Target, a DsrE family protein: MSKKAKILWTTDNKETALLMVCLYAHNAILKGWMDEVEVLVWGASQRLITEDAEVRAKVEAMINDGVKVVACLKCADTMDITAPLQTCGIDVFYTGELLSSWINSGETILSV

Starting nanobody (VHH): EVQLVESGGGLVQAGGSLRLSCAASGFTFKYPTDYWYRQAPGKQRVVVASILNDGRITYSNSVKGRFTISRDNAKNTVYLQMNSLKPEDTAVYYCARVEREGGTVERHWGQGTQVTVSS

This is the structural model for those sequences.
Amino acid sequence: MSKKAKILWTTDNKETALLMVCLYAHNAILKGWMDEVEVLVWGASQRLITEDAEVRAKVEAMINDGVKVVACLKCADTMDITAPLQTCGIDVFYTGELLSSWINSGETILSV
Amino acid sequence: EVQLVESGGGLVQAGGSLRLSCAASGFTFKYPTDYWYRQAPGKQRVVVASILNDGRITYSNSVKGRFTISRDNAKNTVYLQMNSLKPEDTAVYYCARVEREGGTVERHWGQGTQVTVSS
Repeated sequence: MSKKAKILWTTDNKETALLMVCLYAHNAILKGWMDEVEVLVWGASQRLITEDAEVRAKVEAMINDGVKVVACLKCADTMDITAPLQTCGIDVFYTGELLSSWINSGETILSV
Repeated sequence: EVQLVESGGGLVQAGGSLRLSCAASGFTFKYPTDYWYRQAPGKQRVVVASILNDGRITYSNSVKGRFTISRDNAKNTVYLQMNSLKPEDTAVYYCARVEREGGTVERHWGQGTQVTVSS
């Protein structure tokens, strides 16, 4: 079975975002620790990405290198940042069913 | 089996126009999110334009007003009309499509098409 990492990224703490979420997700793909890495950006983390150029550049590099980065459309619309998230290459859609499928399938979810 | 194939790149003088096409096959997702990226020499790929699954369109600031993304669902093809081209638009242009399959989101990339804008 393919090895998959599922990360729910909610924190807007920049140090944790860069040094845990982004560092792990990016290296997991680059070094082959996982076959797939999917990061679901939900909540205040979306604003961190759109407002901080360093975090944004890191996320763009992660997507370029094959990390799947998706974001909750409801949150993005509420904060009026859907367009800047999409311009980063983040796939923005209604993610409730996606998160529910992770939970219902019994997948290990790293919530940060 | 999913595939994205770009075409329409080439050499053009500054001020000219090109139309890129991205032919998609093997995709079954009704409302895909489609992107055009470009990669200048020595740089990473960056988003140029996108169409969200709900039909909303976004452009990067560097191309807004000059480039137009469109999607023809009957032909399963995404277009990028590039007008008023500048030498800084020189790059390999890639399309990307995101679809959901099962409980995961899948992103697919095309092979890329070279656009060169001479001064």

The site centered on target residues Q86 to F93, running from a helix through a loop into a strand, with N64, K68 and D77 also involved. The binder met it with all three CDRs and framework residues Q44, R45 and V47. All structures and outcomes here were computed, and none was checked by experiment.

Step 1 applied Y35H+R100T+T104S to the starting design. Y35 had hydrogen-bonded to target Q86 and the I90 backbone and rested against G89, R100 lay on target F93, and T104 made only glancing contact. Computed binding went down sharply, and no reliable pose emerged. Losing the tyrosine or arginine contacts was the likely cause, though their effects could not be separated.

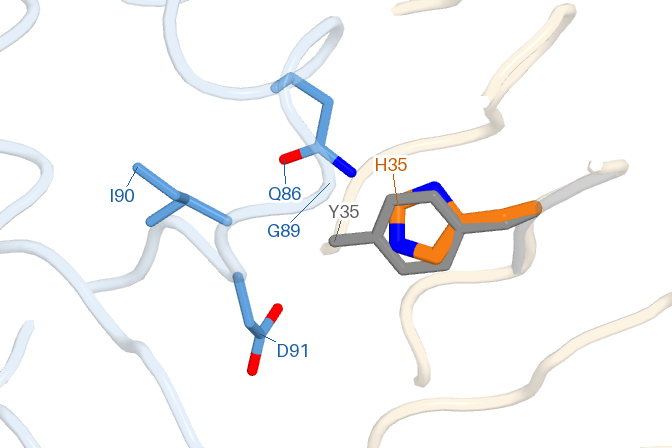
Y35H overlaid on the earlier pose, with the old side chain gray, the new one orange and target Q86, G89, I90 and D91 blue. Only one of the repeated predictions is pictured each time, with dashes for its possible hydrogen bonds; the text counts only contacts that most of the models share.

Step 2 tried L52N in CDR2, where the leucine leaned on target Q86. The calculation favored it. The asparagine kept that contact and added a hydrogen bond to Q86, suggesting that a polar partner suited the glutamine's amide better than a hydrocarbon did. This variant became the current lead.

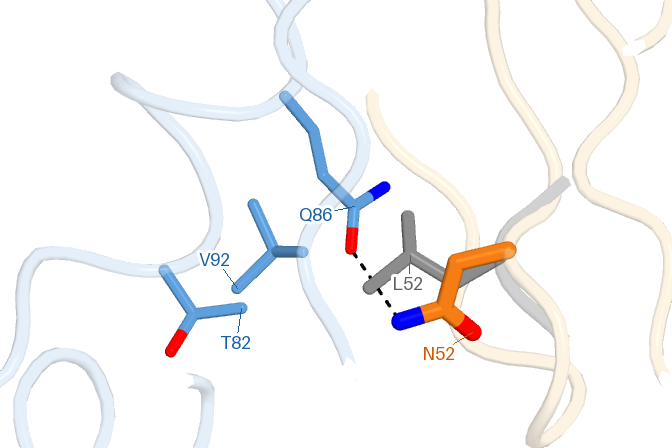
L52N beside target T82, Q86 and V92.

Step 3 combined T33I+N52F+E101D. T33 grazed target D91, N52 bonded to target Q86, and E101 had no lasting partner. The modelled interaction got much weaker, and the binder could not be placed with confidence. Phenylalanine is bulky and cannot reproduce the asparagine's hydrogen bond, which may have contributed.

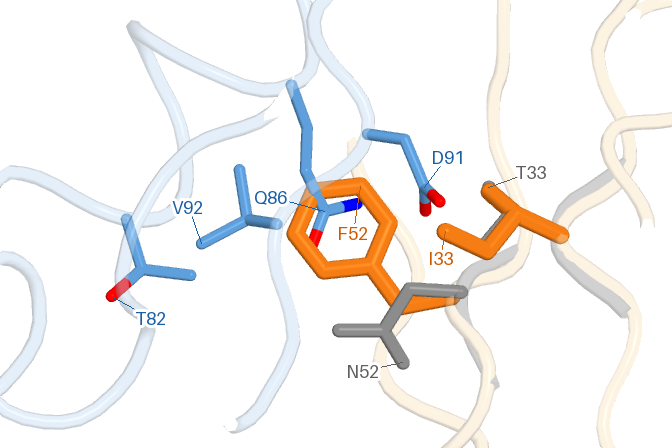
N52F+T33I overlaid on the earlier pose, near target T82, Q86, D91 and V92.

Step 4 made T33I+N52L+V98A, changing the same T33 and N52 contacts along with V98, which sat against target D91. The set was strongly disfavored by the calculation. The pose shifted and the hydrogen bond to target Q86 disappeared. Binder Y35 also lost its packing on target G89, R45 a bond to target N64, and R100 a salt bridge to target D91. Returning to leucine presumably undid the earlier gain, but the other mutations could have added to the cost.

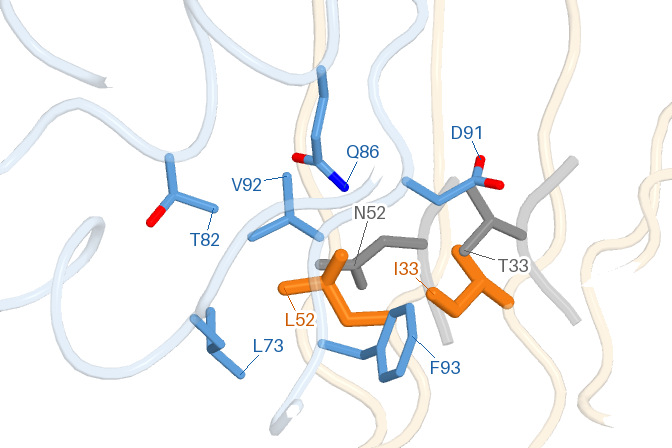
N52L+T33I among target Q86, D91, V92 and F93.

Step 5 tested T33I+V98A+E106D. T33 and V98 bordered target D91, while E106 formed a salt bridge with target K68 close to the like-charged E36. Computed binding fell steeply, leaving no dependable pose. The shorter alanine and aspartate may have reached their partners poorly.

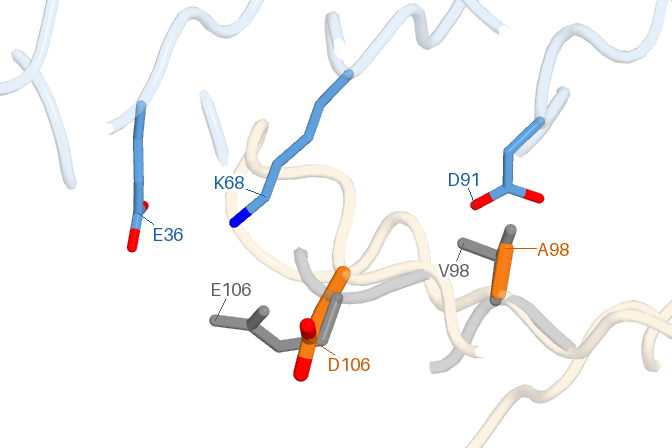
E106D+V98A overlaid on the earlier pose, with target E36, K68 and D91.

Step 6 introduced R100L alone. In the current lead, this CDR3 arginine lay against target F93 and paired with D91. The mutation was expected to hurt badly, and the binder's placement became uncertain. Hydrophobic bulk was apparently no substitute for a long, positive side chain beside an aromatic ring and an acid.

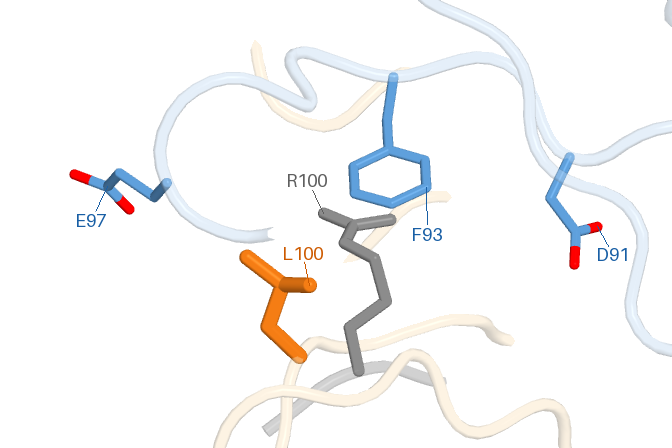
R100L near target D91, F93 and E97.

Step 7 was T33N, at the CDR1 threonine that brushed target D91. Computed binding stayed about level, and the current lead was kept. The asparagine lightly touched target D91 and V92, and binder T58 gained a hydrogen bond to target T87 without evident benefit. Position 33 seemed peripheral enough to accept another small polar residue.

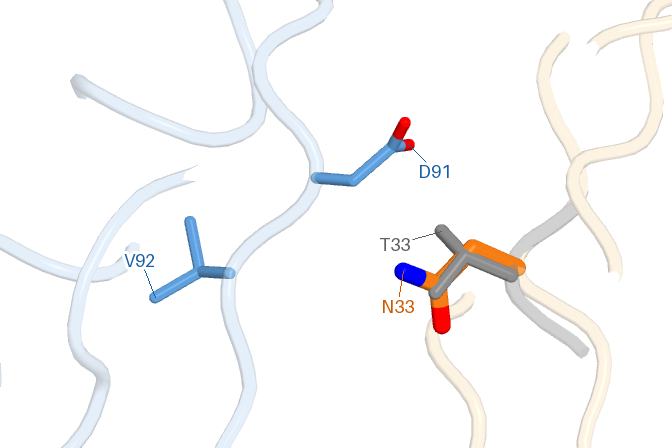
T33N beside target D91 and V92.

Step 8 brought together N52D+V98S+T104I. N52 bonded to target Q86, V98 pressed on target D91, and T104 had no consistent contact. The calculation heavily disfavored the variant and gave no trustworthy pose. Serine may have left too little bulk at position 98, although no mutation was isolated.

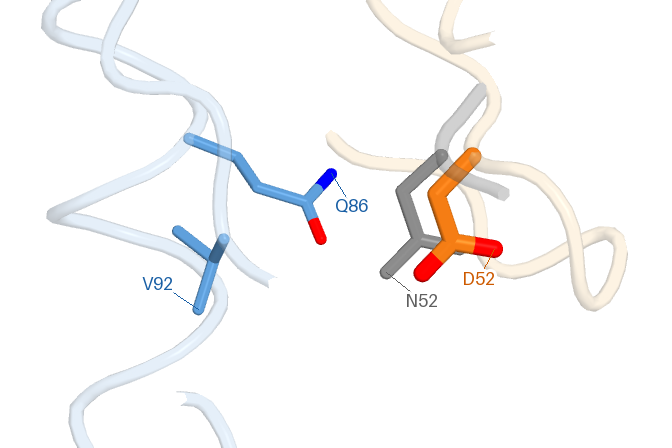
N52D overlaid on the earlier pose, near target Q86 and V92.

Step 9 paired Y31D+G103I. Y31 had no stable contact, and G103 only skimmed target L98 and S101. The modelled interaction got stronger. I103 now packed against both of those helix residues, while D31 remained unengaged. Giving the target leucine a hydrophobic neighbor was the more plausible explanation, though neither mutation was tested alone. Both were carried into the current lead.

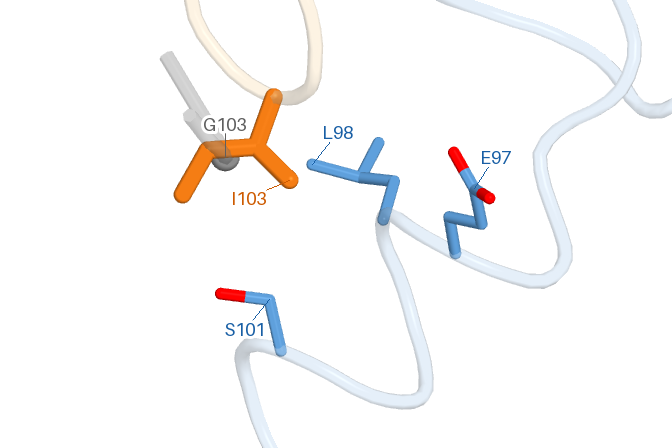
G103I with target E97, L98 and S101.

Step 10 examined V98A by itself, trimming the valine that rested on target D91. Computed binding dropped a long way. Alanine still touched D91, and new links formed from binder R100 to target E97 and from binder T104 to target E38 and K68. However, binder Y35 lost its hydrogen bond to the target G89 backbone, and binder Q44 lost those to target E60 and the A57 backbone. The branched valine may have helped seat the wider interface.

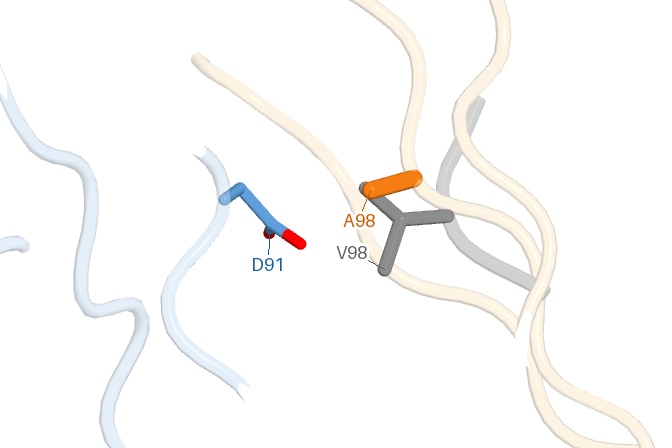
V98A next to target D91.

Step 11 made E106M+R107G. E106 paired with target K68, while R107 lay against target I63 and hydrogen-bonded to the G89 backbone. The pair was expected to hurt severely, and no convincing pose was found. Any relief from repulsion by target E36 was probably outweighed by removing the salt bridge and the arginine side chain.

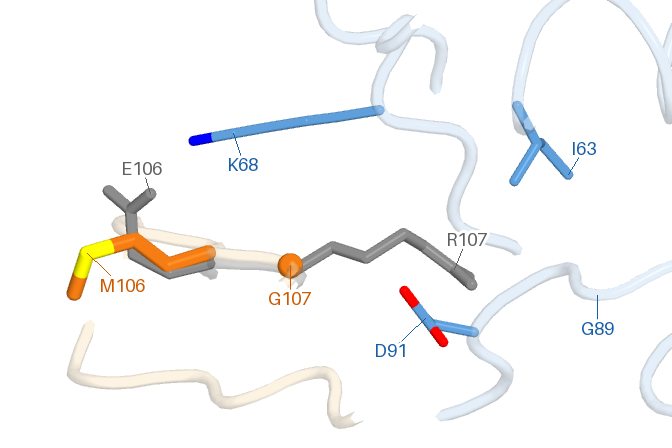
R107G+E106M overlaid on the earlier pose, with target I63, K68, G89 and D91.

Step 12 tried V105S+R107Y. V105 touched target F93 and bonded through its own backbone to target K68, and R107 met target I63 and G89. The modelled interaction became far weaker, with no settled placement. Serine would offer the aromatic ring little nonpolar surface, and tyrosine lacks arginine's charge and flexibility, so either could have been responsible.

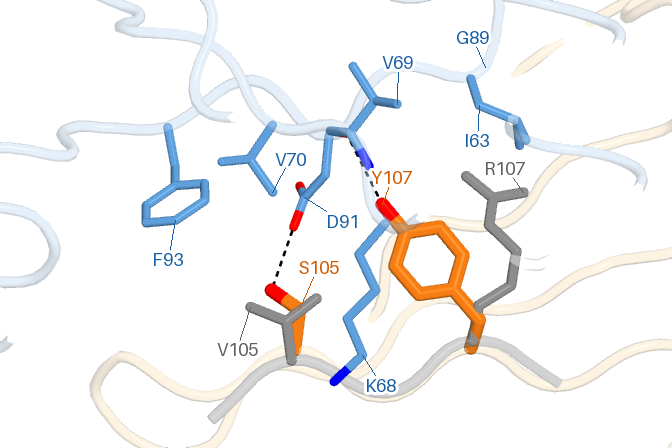
V105S+R107Y among target I63, K68, G89, D91 and F93.

Step 13 applied Y35S+S50F+E106D. Y35 bonded to the target backbone at G89 and I90, S50 was in faint contact with target Q86, and E106 paired with target K68. The calculation disfavored this by a wide margin. The binder adopted a different pose, with F50 against target A83 and neither S35 nor D106 holding a steady contact. Shortening those anchors while adding a ring probably encouraged the rearrangement.

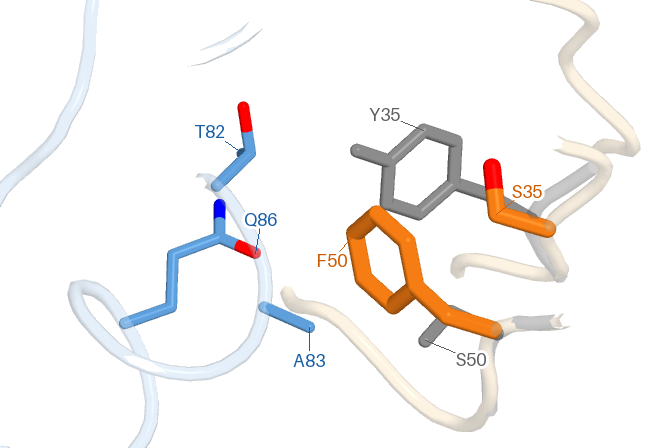
Y35S+S50F near target T82, A83 and Q86, with the old binder overlaid on the new pose.

Step 14 tested R56H+V105H, replacing the arginine salt-bridged to target D77 and the valine that contacted target K68 and F93. Computed binding went down markedly. H56 hydrogen-bonded to target D77 and touched L73, but H105 only grazed its neighbors and lost the backbone bond to target K68. Bonds from binder Y35 to target G89 and from binder R45 to target N64 also went. A poor fit at 105 seemed likely, perhaps compounded by the lost salt bridge.

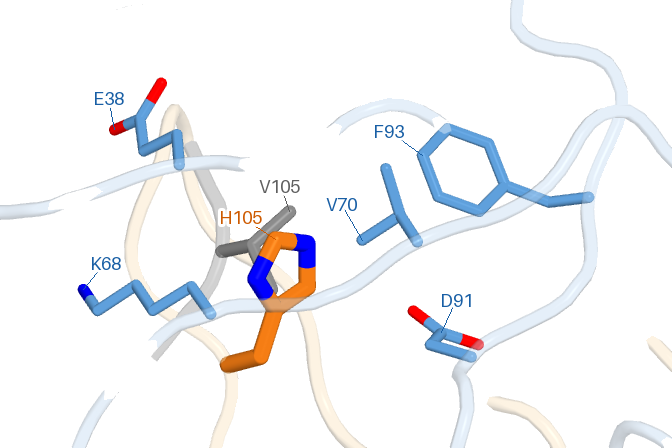
V105H with target E38, K68, V70, D91 and F93.

Step 15 isolated R107N, at the arginine that reached target I63 and the G89 backbone. It was expected to hurt greatly, and the pose was unresolved. Asparagine can donate hydrogen bonds, but it is neutral and was perhaps too short to span the gap.

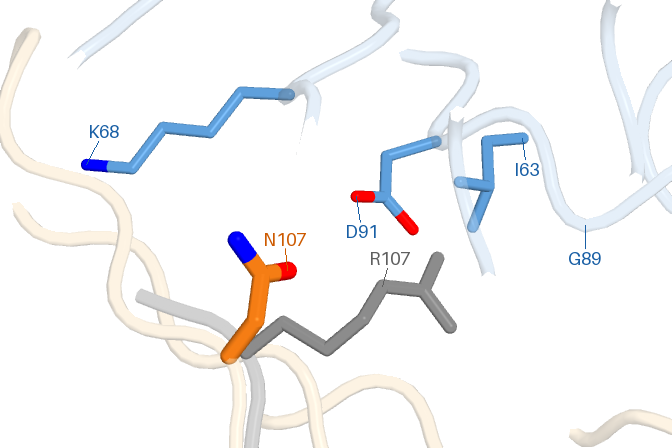
R107N overlaid on the earlier pose, near target I63, K68, G89 and D91.

Step 16 probed the same contacts with R107S. The modelled interaction weakened drastically, and no credible pose remained. Together with the asparagine result, this suggested that polarity alone was insufficient and that arginine's length or charge mattered.

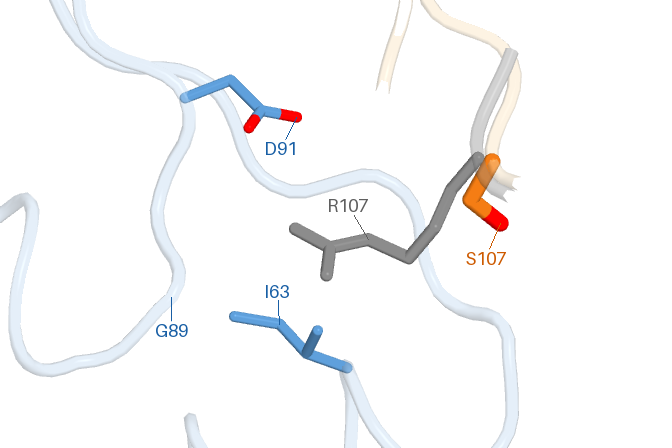
R107S overlaid on the earlier pose, near target I63, G89 and D91.

Step 17 combined N52D+T58A+V98T. By then N52 only brushed target Q86, while T58 rested on target A83 and Q86, and V98 on target D91. Computed binding went up, and the variant became the current lead. D52 hydrogen-bonded to target Q86, A58 retained the contact with target A83, and T98 added a hydrogen bond to target D91 while still packing there. Binder Y35 gave up its bond to target G89, and R107 its contact with target I63.

Threonine keeps valine's branched shape and adds a hydroxyl, which could explain why this variant fared better than those with alanine or serine at 98. N52D had also appeared in step 8, so it was not ruinous in every setting, but its own contribution remained unknown.

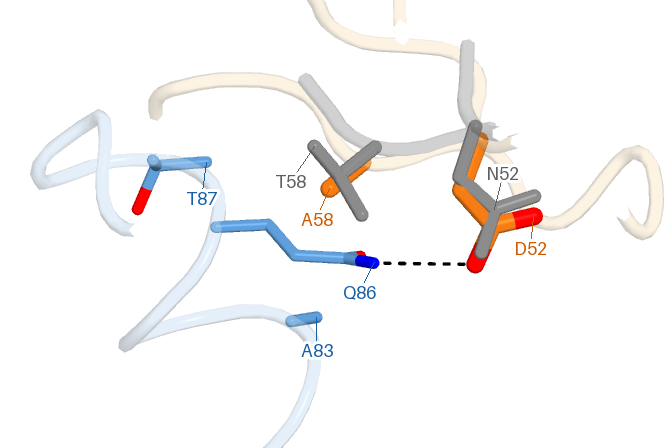
T58A+N52D beside target A83, Q86 and T87.

Step 18 made R56Y+Y59R+R107T. R56 paired with target D77, Y59 scarcely reached target T87, and R107 now formed a salt bridge with target D91 as well as bonding to the G89 backbone. The calculation strongly disfavored the set and left the pose undetermined. Removing the arginines that faced target aspartates was the probable cause, consistent with the earlier replacements at 107.

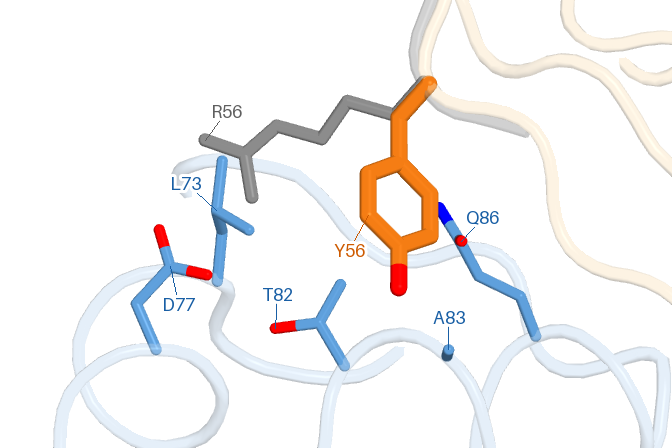
R56Y overlaid on the earlier pose, with target L73, D77, T82, A83 and Q86.

The best design overall came from step 17 and was predicted to bind far better than the start, with a confidently modelled interface. It carried Y31D+L52D+T58A+V98T+G103I.

Its sequence: EVQLVESGGGLVQAGGSLRLSCAASGFTFKDPTDYWYRQAPGKQRVVVASIDNDGRIAYSNSVKGRFTISRDNAKNTVYLQMNSLKPEDTAVYYCARTEREGITVERHWGQGTQVTVSS

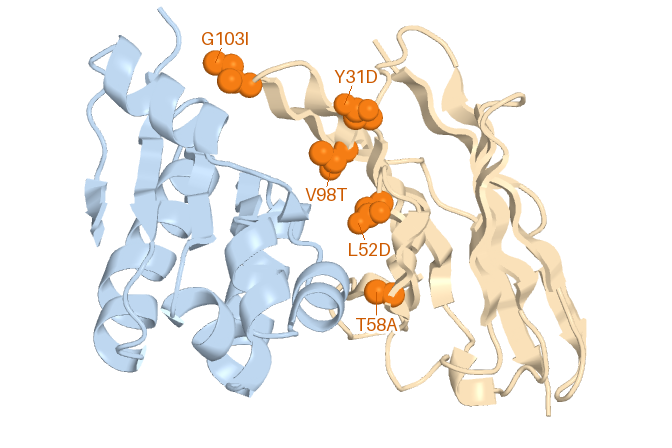
The final complex, with the target pale blue, the binder pale orange and side chains that differ from the start as orange spheres.

The predictions favored a binder that surrounded target D91 and the preceding loop with hydrogen-bond donors: tyrosine at 35, a small branched residue at 98 (threonine in the best design) and arginine at 107. Next to these, they favored R100 and V105 against target F93 and, probably, a hydrophobic side chain at 103 against target L98 and S101. A short polar residue at 52 suited target Q86. The best design also retained salt bridges from R56 to target D77 and from E106 to target K68, along with framework contacts from Q44, R45 and V47 to target E60, N64 and T87, respectively.

The clearest things to avoid, by the calculation, were alanine at 98, leucine at 100 and short neutral residues at 107, each costly alone. Smaller residues at 35, phenylalanine at 52 and replacements at 56, 105 or 106 also appeared in disfavored variants, but only in combinations, so the evidence against them was less direct.